The binder covered a patch of S-adenosylmethionine decarboxylase, from a viral metagenome, formed mostly by helices. Isoleucines and a phenylalanine gave this surface a hydrophobic middle, bordered by acidic side chains, a lysine and several asparagines.

The target, possibly one domain of the full protein, had this sequence: MNSSHPIITKGTHIILDLKEIENNEILKYEKDIREILDIISIEFKLNVVGRIIHQFEPFGVTGVYVLSESHLSIHTFVEEKKIAMDLYTCKDFDENERLITFIKNIFNPCVCDYKIIDR

The starting binder, a 66-residue minibinder that presented two helices to it, had this one: NESSEILRLLIRLRRAIQRVRKALEDSGADGEENRDLYEALERLEEAFRALFRAYVRRRAAEAENQ

Computed backbone of the complex, before any changes:
């Protein structure tokens, strides 16, 4: 068994729910969410290789950023003042708690529920 | 609702900076003749990140005082 080993991709999956967001205007439009996701990606040196962002009518955004080794996604629920995010980070990323705190301080929710899952 | 306005202004500022970068790139300005512009733009982008970080820290401090 010593002569073979599979390539194992390991990472951390963050499931993040932000609730009771006072400024729900920022949740409405793709252009605002895109800037916020880009700010996050640059701050944490996440290498974005693709973006798909969809504007729902009259409001609401779903965005998926493909990162070189991972992904970042967001769903806004404007009337419910909520955001659902999932972030898959690779094993070399050691800033999960700072990332969660940074996102929380952007949106200023009254409730931030998150789960960190080793994969 | 001053905190909400600041966030919106920061988002608009970032968009403006990125529009400048895109305009330079679309004009084919990738040679040495535009090196000073790209270097200045990089410093501006770094300053924006520092400003946004400071804003985020201010939000954290405000939440603590609630």
């Amino acid at each position: 068994m010593n002569s073979s080993h599979p390539i194992i991709t390991k990472g951390t999956h963050i499931i993040l729910d932000l609730k009771e967001i006072e400024n729900n205007e920022i949740l409405k439009y793709e252009k605002d969410i895109r800037e916020i996701l880009d700010i996050i990606s640059i701050e944490f040196k996440l290498n974005v290789v693709g973006r798909i962002i969809h504007q729902f009518e009259p409001f609401g955004v779903t965005g998926v950023y493909v990162l070189s080794e991972s992904h970042l996604s967001i769903h806004t629920f404007v009337e419910e003042k909520k955001i659902a995010m999932d972030l898959y980070t690779c094993k070399d990323f050691d800033e999960n708690e700072r990332l969660i705190t940074f996102i929380k301080n952007i949106f200023n929710p009254c409730v931030c529920d998150y789960k960190i899952i080793d994969r | 609702n001053e905190s909400s306005e600041i966030l919106r202004l920061l988002i608009r500022l970032r968009r403006a900076i990125q529009r400048v970068r895109k305009a330079l790139e679309d004009s084919g300005a990738d040679g040495e003749e535009n090196r000073d512009l790209y270097e200045a733009l990089e410093r501006l982008e770094e300053a924006f990140r520092a400003l946004f970080r400071a804003y985020v820290r201010r939000r954290a401090a405000e939440a603590e005082n609630q």

All structures and outcomes described here were computed, and none was measured. Each candidate was made from the current lead, initially the starting binder, and compared with it.

The first candidate carried R49M, in the binder's second helix, where Arg49 had rested against the target's Ile42. It ranked far better and became the current lead. Met49 kept that contact and also reached the target's Ile39 and Glu43. A flexible, uncharged side chain probably suited these isoleucines better than arginine, whose charged tip is costly to shield from water.

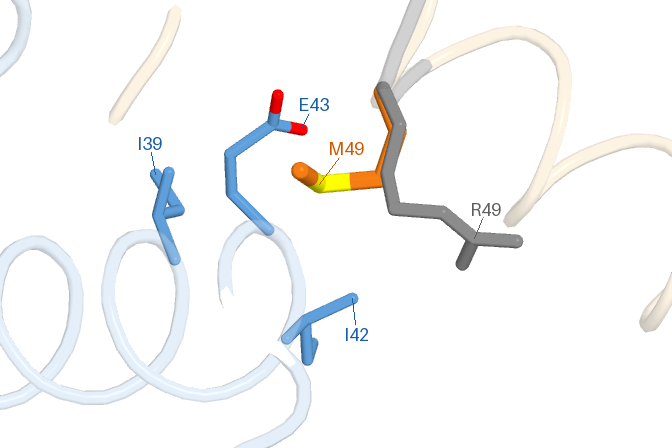
R49M beside the target's Ile39, Ile42 and Glu43, with the old side chain gray, the new one orange and target residues blue. In every panel, a dashed line is a polar contact in that particular model; the discussion ignores those that don't recur across predictions.

Next came I11L and R15K, both in the first helix. Ile11 had lain against the target's Asp32, Glu35 and Ile36. Arg15 had touched the target's Lys31 and Glu35, hydrogen-bonding to the Lys31 backbone and forming a salt bridge with Asp32. The pair ranked about the same and was not kept. Leu11 met the same partners as isoleucine, while Lys15 retained only Glu35. Either both changes were harmless, or a gain at one offset a loss at the other.

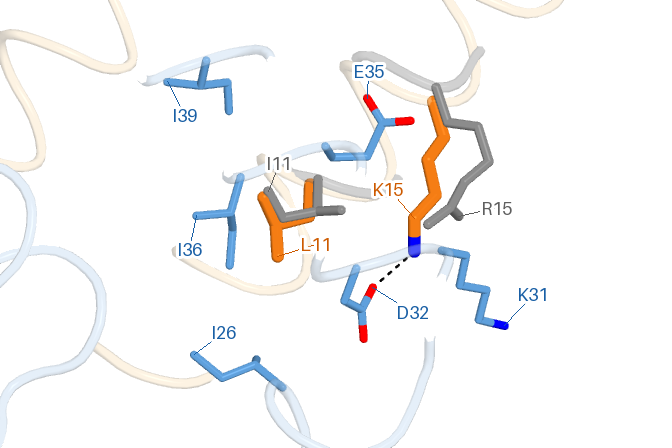
I11L and R15K near the target's Lys31, Asp32, Glu35 and Ile36.

R15Q then altered that same arginine alone, with its links to the target's Lys31, Asp32 and Glu35. Predicted binding was essentially unchanged, and the lead kept Arg15. Gln15 preserved the backbone hydrogen bond, still touched Glu35, and replaced the Asp32 salt bridge with a hydrogen bond. A positive charge therefore seemed dispensable here, provided the side chain could donate hydrogen bonds.

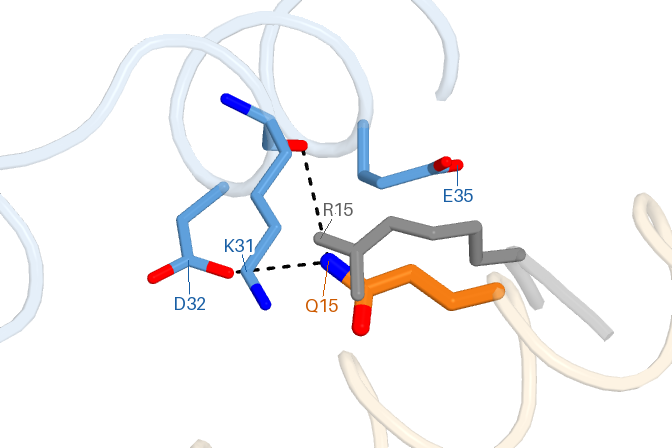
R15Q with the target's Lys31, Asp32 and Glu35.

F52E replaced a second-helix phenylalanine that had nestled among the target's Ile39, Phe102 and Ile106. This candidate was predicted to bind far more weakly and was discarded. The modelling could not place it reliably on the target. The change probably removed a central hydrophobic anchor and left a carboxylate facing residues unable to compensate for its lost water.

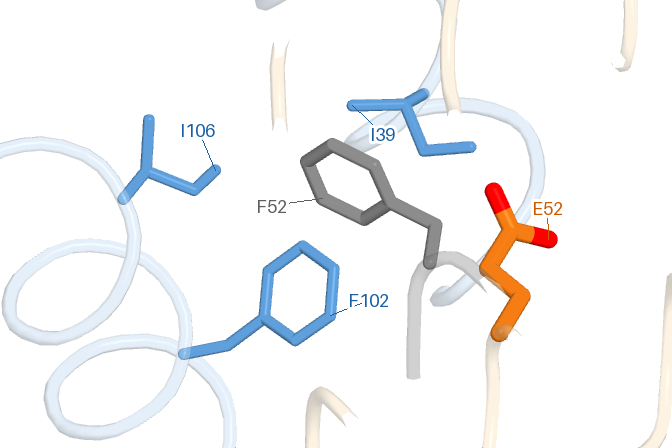
F52E with the target's Ile39, Phe102 and Ile106.

E64A lay near the end of the second helix, where Glu64 had made no consistent contact with the target. The ranking hardly moved, so the lead stayed as it was. Ala64 was also clear of the target, which likely explained why the charge mattered so little.

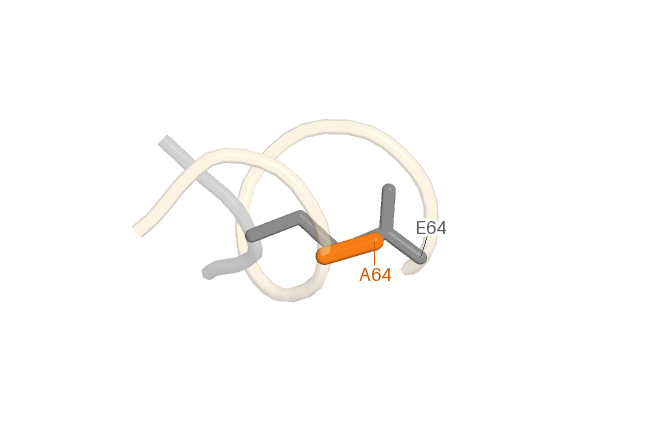
E64A, with no target residue close enough to be drawn.

One helical turn earlier, A60I enlarged an alanine that had only grazed the target's Asn105. The candidate ranked far worse and was dropped. The binder shifted on the target, bringing Ile60 against Asp38 and Ile42, while the binder's Val56 lost the target's Asn105 and its Arg59 lost Asn108. A branched hydrophobic residue at this edge may have favored a different, poorer placement.

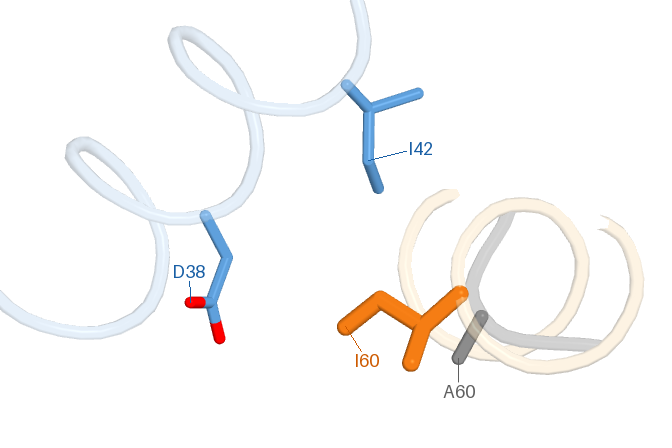
A60I with the target's Asp38 and Ile42, the old binder laid onto the new pose.

The next candidate combined I11E with F48Y. Ile11 had contacted the target's Asp32, Glu35 and Ile36, and Phe48, in the second helix, had leaned on the target's Ile39. Predicted binding was far worse, and neither change was retained. No dependable arrangement of the complex emerged. Glu11 would have brought negative charge close to two acidic residues, and Tyr48 a hydroxyl toward a hydrophobic surface, but their effects could not be separated.

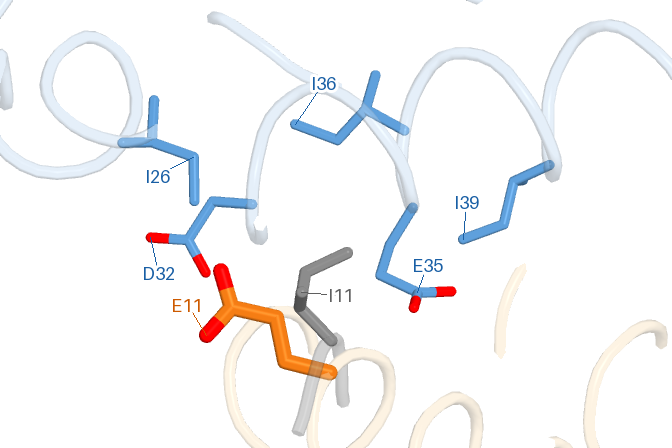
I11E near the target's Asp32, Glu35 and Ile36, the variant laid onto the earlier design's pose.

F48N changed only the phenylalanine that lay on the target's Ile39. It ranked far worse, leaving the lead in place. Again the binder had no well-defined position. Small, polar asparagine probably could neither cover the isoleucine nor support the neighboring hydrophobic side chains of the binder as the ring had.

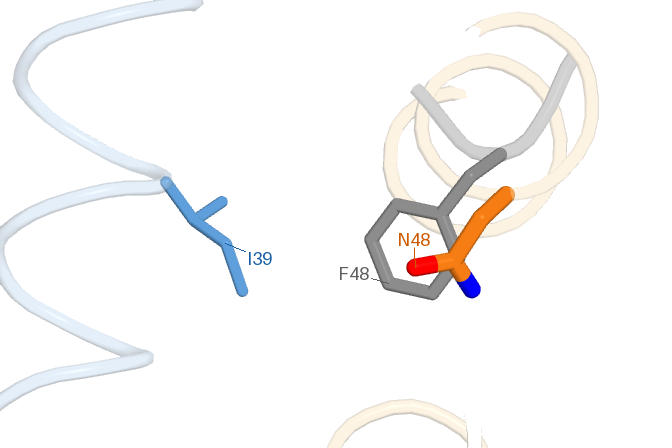
F48N with the target's Ile39.

I11L was then tried alone, at the isoleucine touching the target's Asp32, Glu35 and Ile36. This candidate was predicted to bind more tightly and became the current lead. Leu11 had the same partners, so its contacts alone did not explain the gain. Elsewhere, the binder's Val56 reached the target's Ile106 and Arg59 hydrogen-bonded to that residue's backbone, although Arg59 left Asn108, Arg53 eased away from the target's Glu43, and Arg15 came near the like charge of the target's Lys31. Leucine's shape and greater preference for helices may have helped the binder settle. In hindsight, R15K had probably masked this benefit.

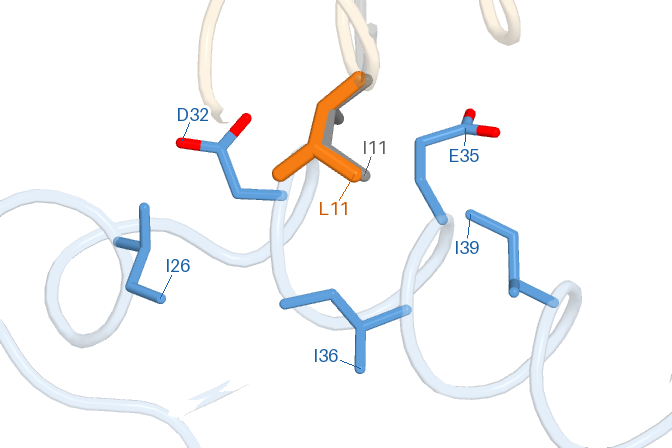
I11L with the target's Ile26, Asp32, Glu35, Ile36 and Ile39.

R14Y and A47R followed together. Arg14, in the first helix, had formed salt bridges with the target's Glu35 and Asp38 and touched Ile39, whereas Ala47, in the second, had no regular target partner. The candidate ranked far worse and was set aside. Tyr14 lay against the target's Glu35, Asp38, Ile39 and Ile42, Arg47 remained out of contact, and the binder's Arg15 lost its backbone hydrogen bond. Losing the salt bridges was a plausible cause, though Arg47 could also have disturbed the binder itself.

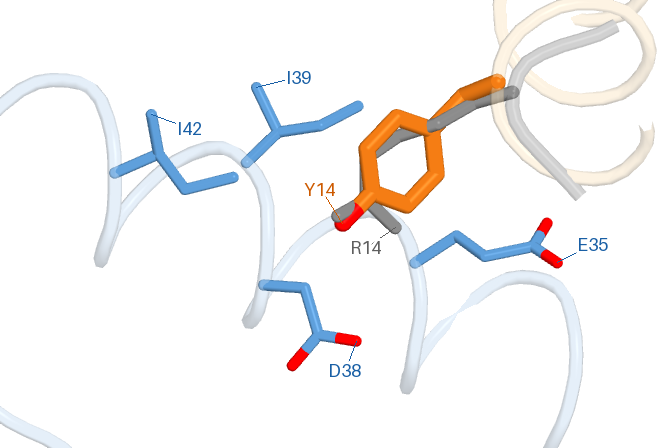
R14Y with the target's Glu35, Asp38, Ile39 and Ile42.

A60E returned to the alanine that now rested on the target's Asn105. It ranked level with the lead and was not adopted. Glu60 touched the target's Thr101, and the binder's Arg53 and Arg59 picked up contacts, but Val56 and Arg59 lost their links to the target's Ile106. These exchanges may have cancelled out. Since glutamate was tolerated, size alone was unlikely to explain the earlier result with isoleucine.

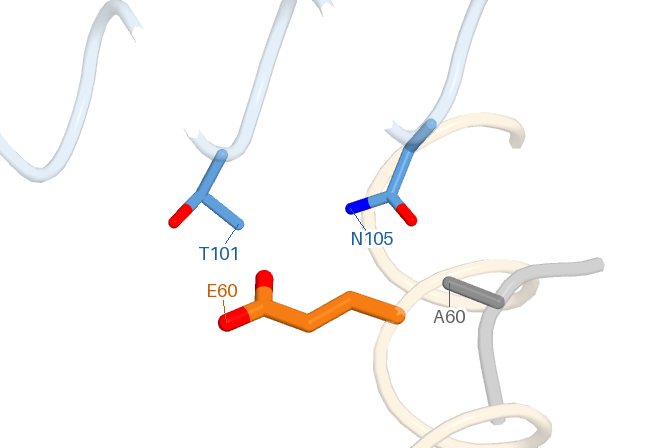
A60E with the target's Thr101 and Asn105.

Another candidate paired Y55F with A60E. Tyr55, in the second helix, had no lasting contact with the target, while Ala60 sat against the target's Asn105. The combination was predicted to bind better, and both changes entered the current lead. Phe55 also stayed off the target, and Glu60 merely brushed Thr101 and Asn105. The binder's Arg53 and Arg59 gained contact with the target's Glu43 and Asn105, respectively, while Val56 lost Ile106. Because A60E alone had been neutral, the gain pointed to Y55F, by itself or in concert with Glu60. The contacts offered no clear reason for it.

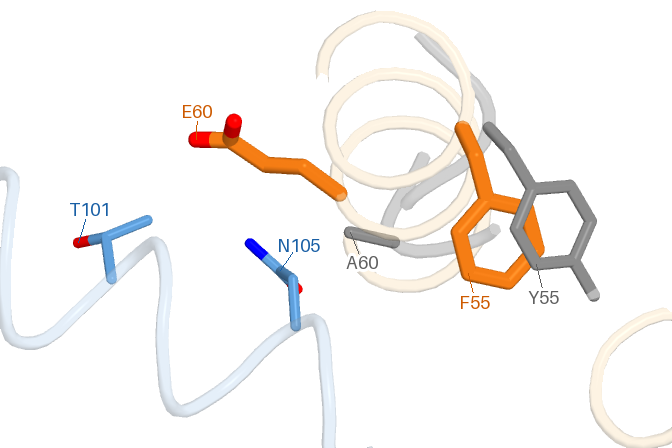
A60E and Y55F with the target's Thr101 and Asn105.

L11M and R14K came next. Leu11 had touched the target's Asp32 and Ile36, and Arg14 had bridged Glu35 and Asp38 while lying on Ile39. The candidate ranked worse and was not carried forward. Met11 kept only Ile36, Lys14 kept Glu35 and Ile39 but lost Asp38, and the binder's Arg15 lost its backbone hydrogen bond. Lysine's compact charged tip may have been less able than arginine's to span both acids, though methionine could have shared the blame.

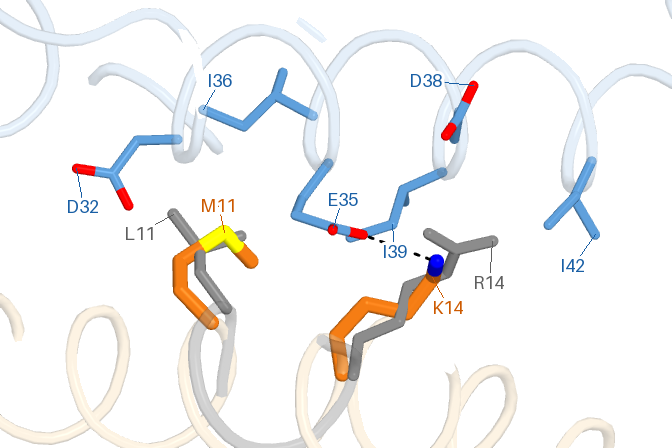
R14K and L11M near the target's Asp32, Glu35, Ile36, Asp38 and Ile39.

M49R was combined with R58W. Met49 had covered the target's Ile39, Ile42 and Glu43, and Arg58, further along the second helix, had not reliably reached the target. Predicted binding was weaker, so the lead held. Arg49 only skimmed Ile42, Trp58 found no steady partner, and the binder's Arg15 again lost its backbone hydrogen bond. The result agreed with the earlier preference for methionine, although the tryptophan's effect was not isolated.

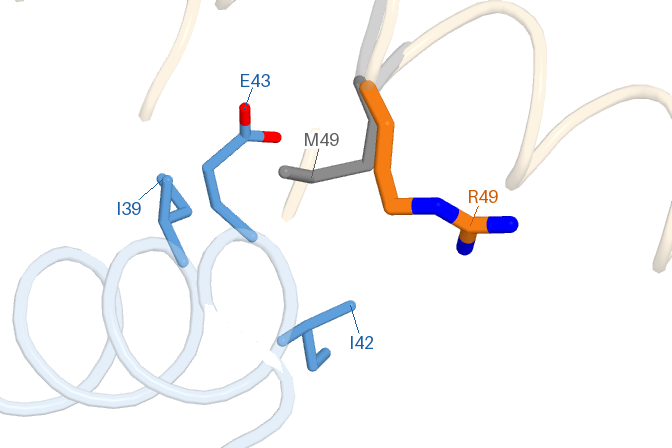
M49R with the target's Ile39, Ile42 and Glu43.

S4P and R59N altered opposite ends of the interface. Ser4 had touched the target's Asn23, and Arg59 had lain against Asn105 while hydrogen-bonding to the backbone of Asn105 and Ile106. The ranking was much the same, and neither change was taken up. Pro4 still met Asn23, and Asn59 kept the links to Asn105 but lost Ile106. Proline is often tolerated near the start of a helix, and a shorter hydrogen-bond donor apparently sufficed at position 59.

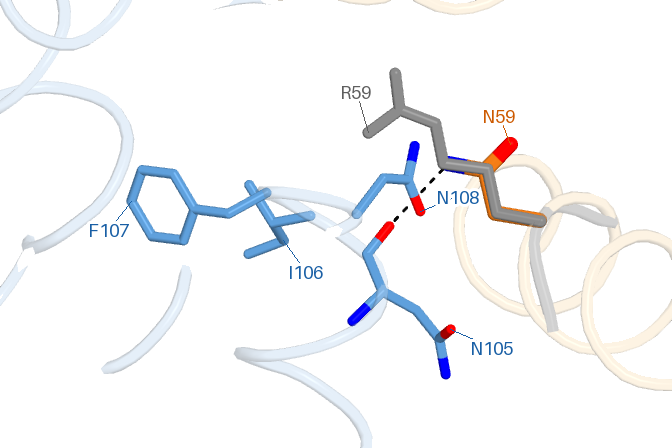
R59N with the target's Asn105, Ile106, Phe107 and Asn108.

L11E and E60Q replaced the leucine against the target's Asp32 and Ile36 and the glutamate in light contact with Thr101 and Asn105. This candidate was predicted to bind far worse and was rejected. Its position on the target was uncertain. Both candidates bearing Glu11 had now fared this way, suggesting that an acid was poorly suited to this partly hydrophobic, partly acidic site, though it was never tested alone.

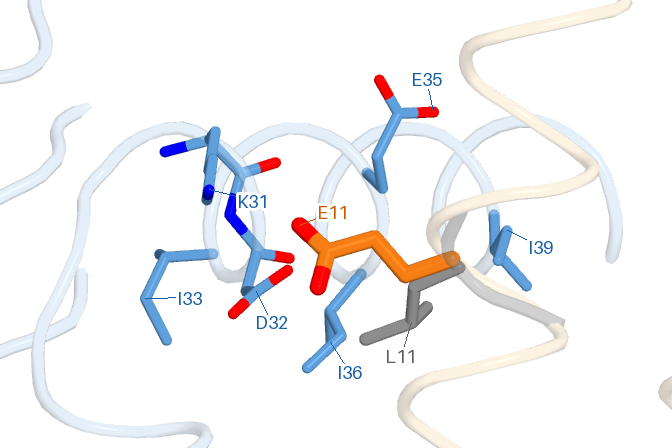
L11E near the target's Asp32, Glu35 and Ile36, the variant laid onto the earlier design's pose.

M49F and F52D changed neighbors on the second helix, where Met49 had met the target's Ile39, Ile42 and Glu43, and Phe52 its Ile39, Phe102 and Ile106. The candidate ranked far worse and did not displace the lead. No credible bound arrangement was found. Given the result with F52E, an acid at position 52 was probably enough to account for this, leaving the merit of Phe49 unknown.

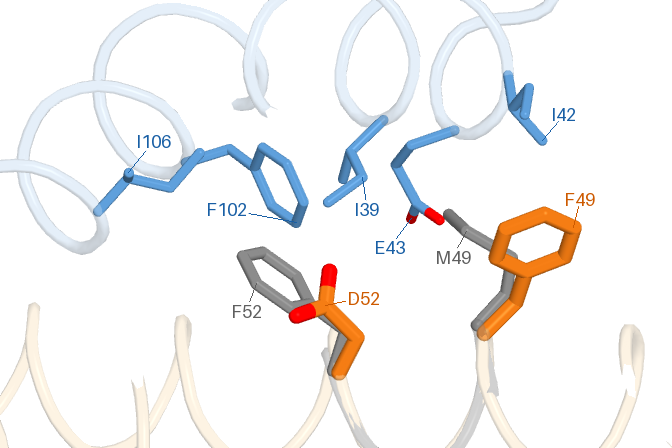
F52D and M49F with the target's Ile39, Ile42, Glu43, Phe102 and Ile106, the variant laid onto the earlier design's pose.

The best design overall carried I11L, R49M, Y55F and A60E. It ranked far better than the starting binder, and its interface was predicted with confidence.

Its sequence was: NESSEILRLLLRLRRAIQRVRKALEDSGADGEENRDLYEALERLEEAFMALFRAFVRRREAEAENQ

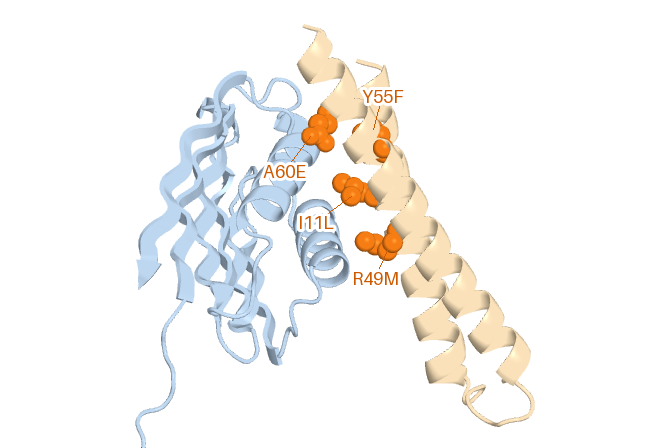
The final complex, with the target pale blue, the binder pale orange and the side chains that differ from the start as orange spheres.

For this target, the predictions favored hydrophobic cover over Ile36, Ile39, Ile42, Phe102 and Ile106. On the binder, that meant phenylalanine at positions 48 and 52, methionine rather than arginine at 49, and leucine rather than isoleucine at 11. Around that center, they appeared to favor Arg14 reaching the target's Glu35 and Asp38, although it was only ever changed alongside another residue. Arginine or glutamine served at binder position 15, and a hydrogen-bond donor at 59 seemed adequate for the target's Asn105 backbone. Phe55 was favored in the company of Glu60, while positions 4 and 64 looked permissive. The predictions argued against an acid at 52 and probably at 11, a small polar residue at 48, and isoleucine at 60.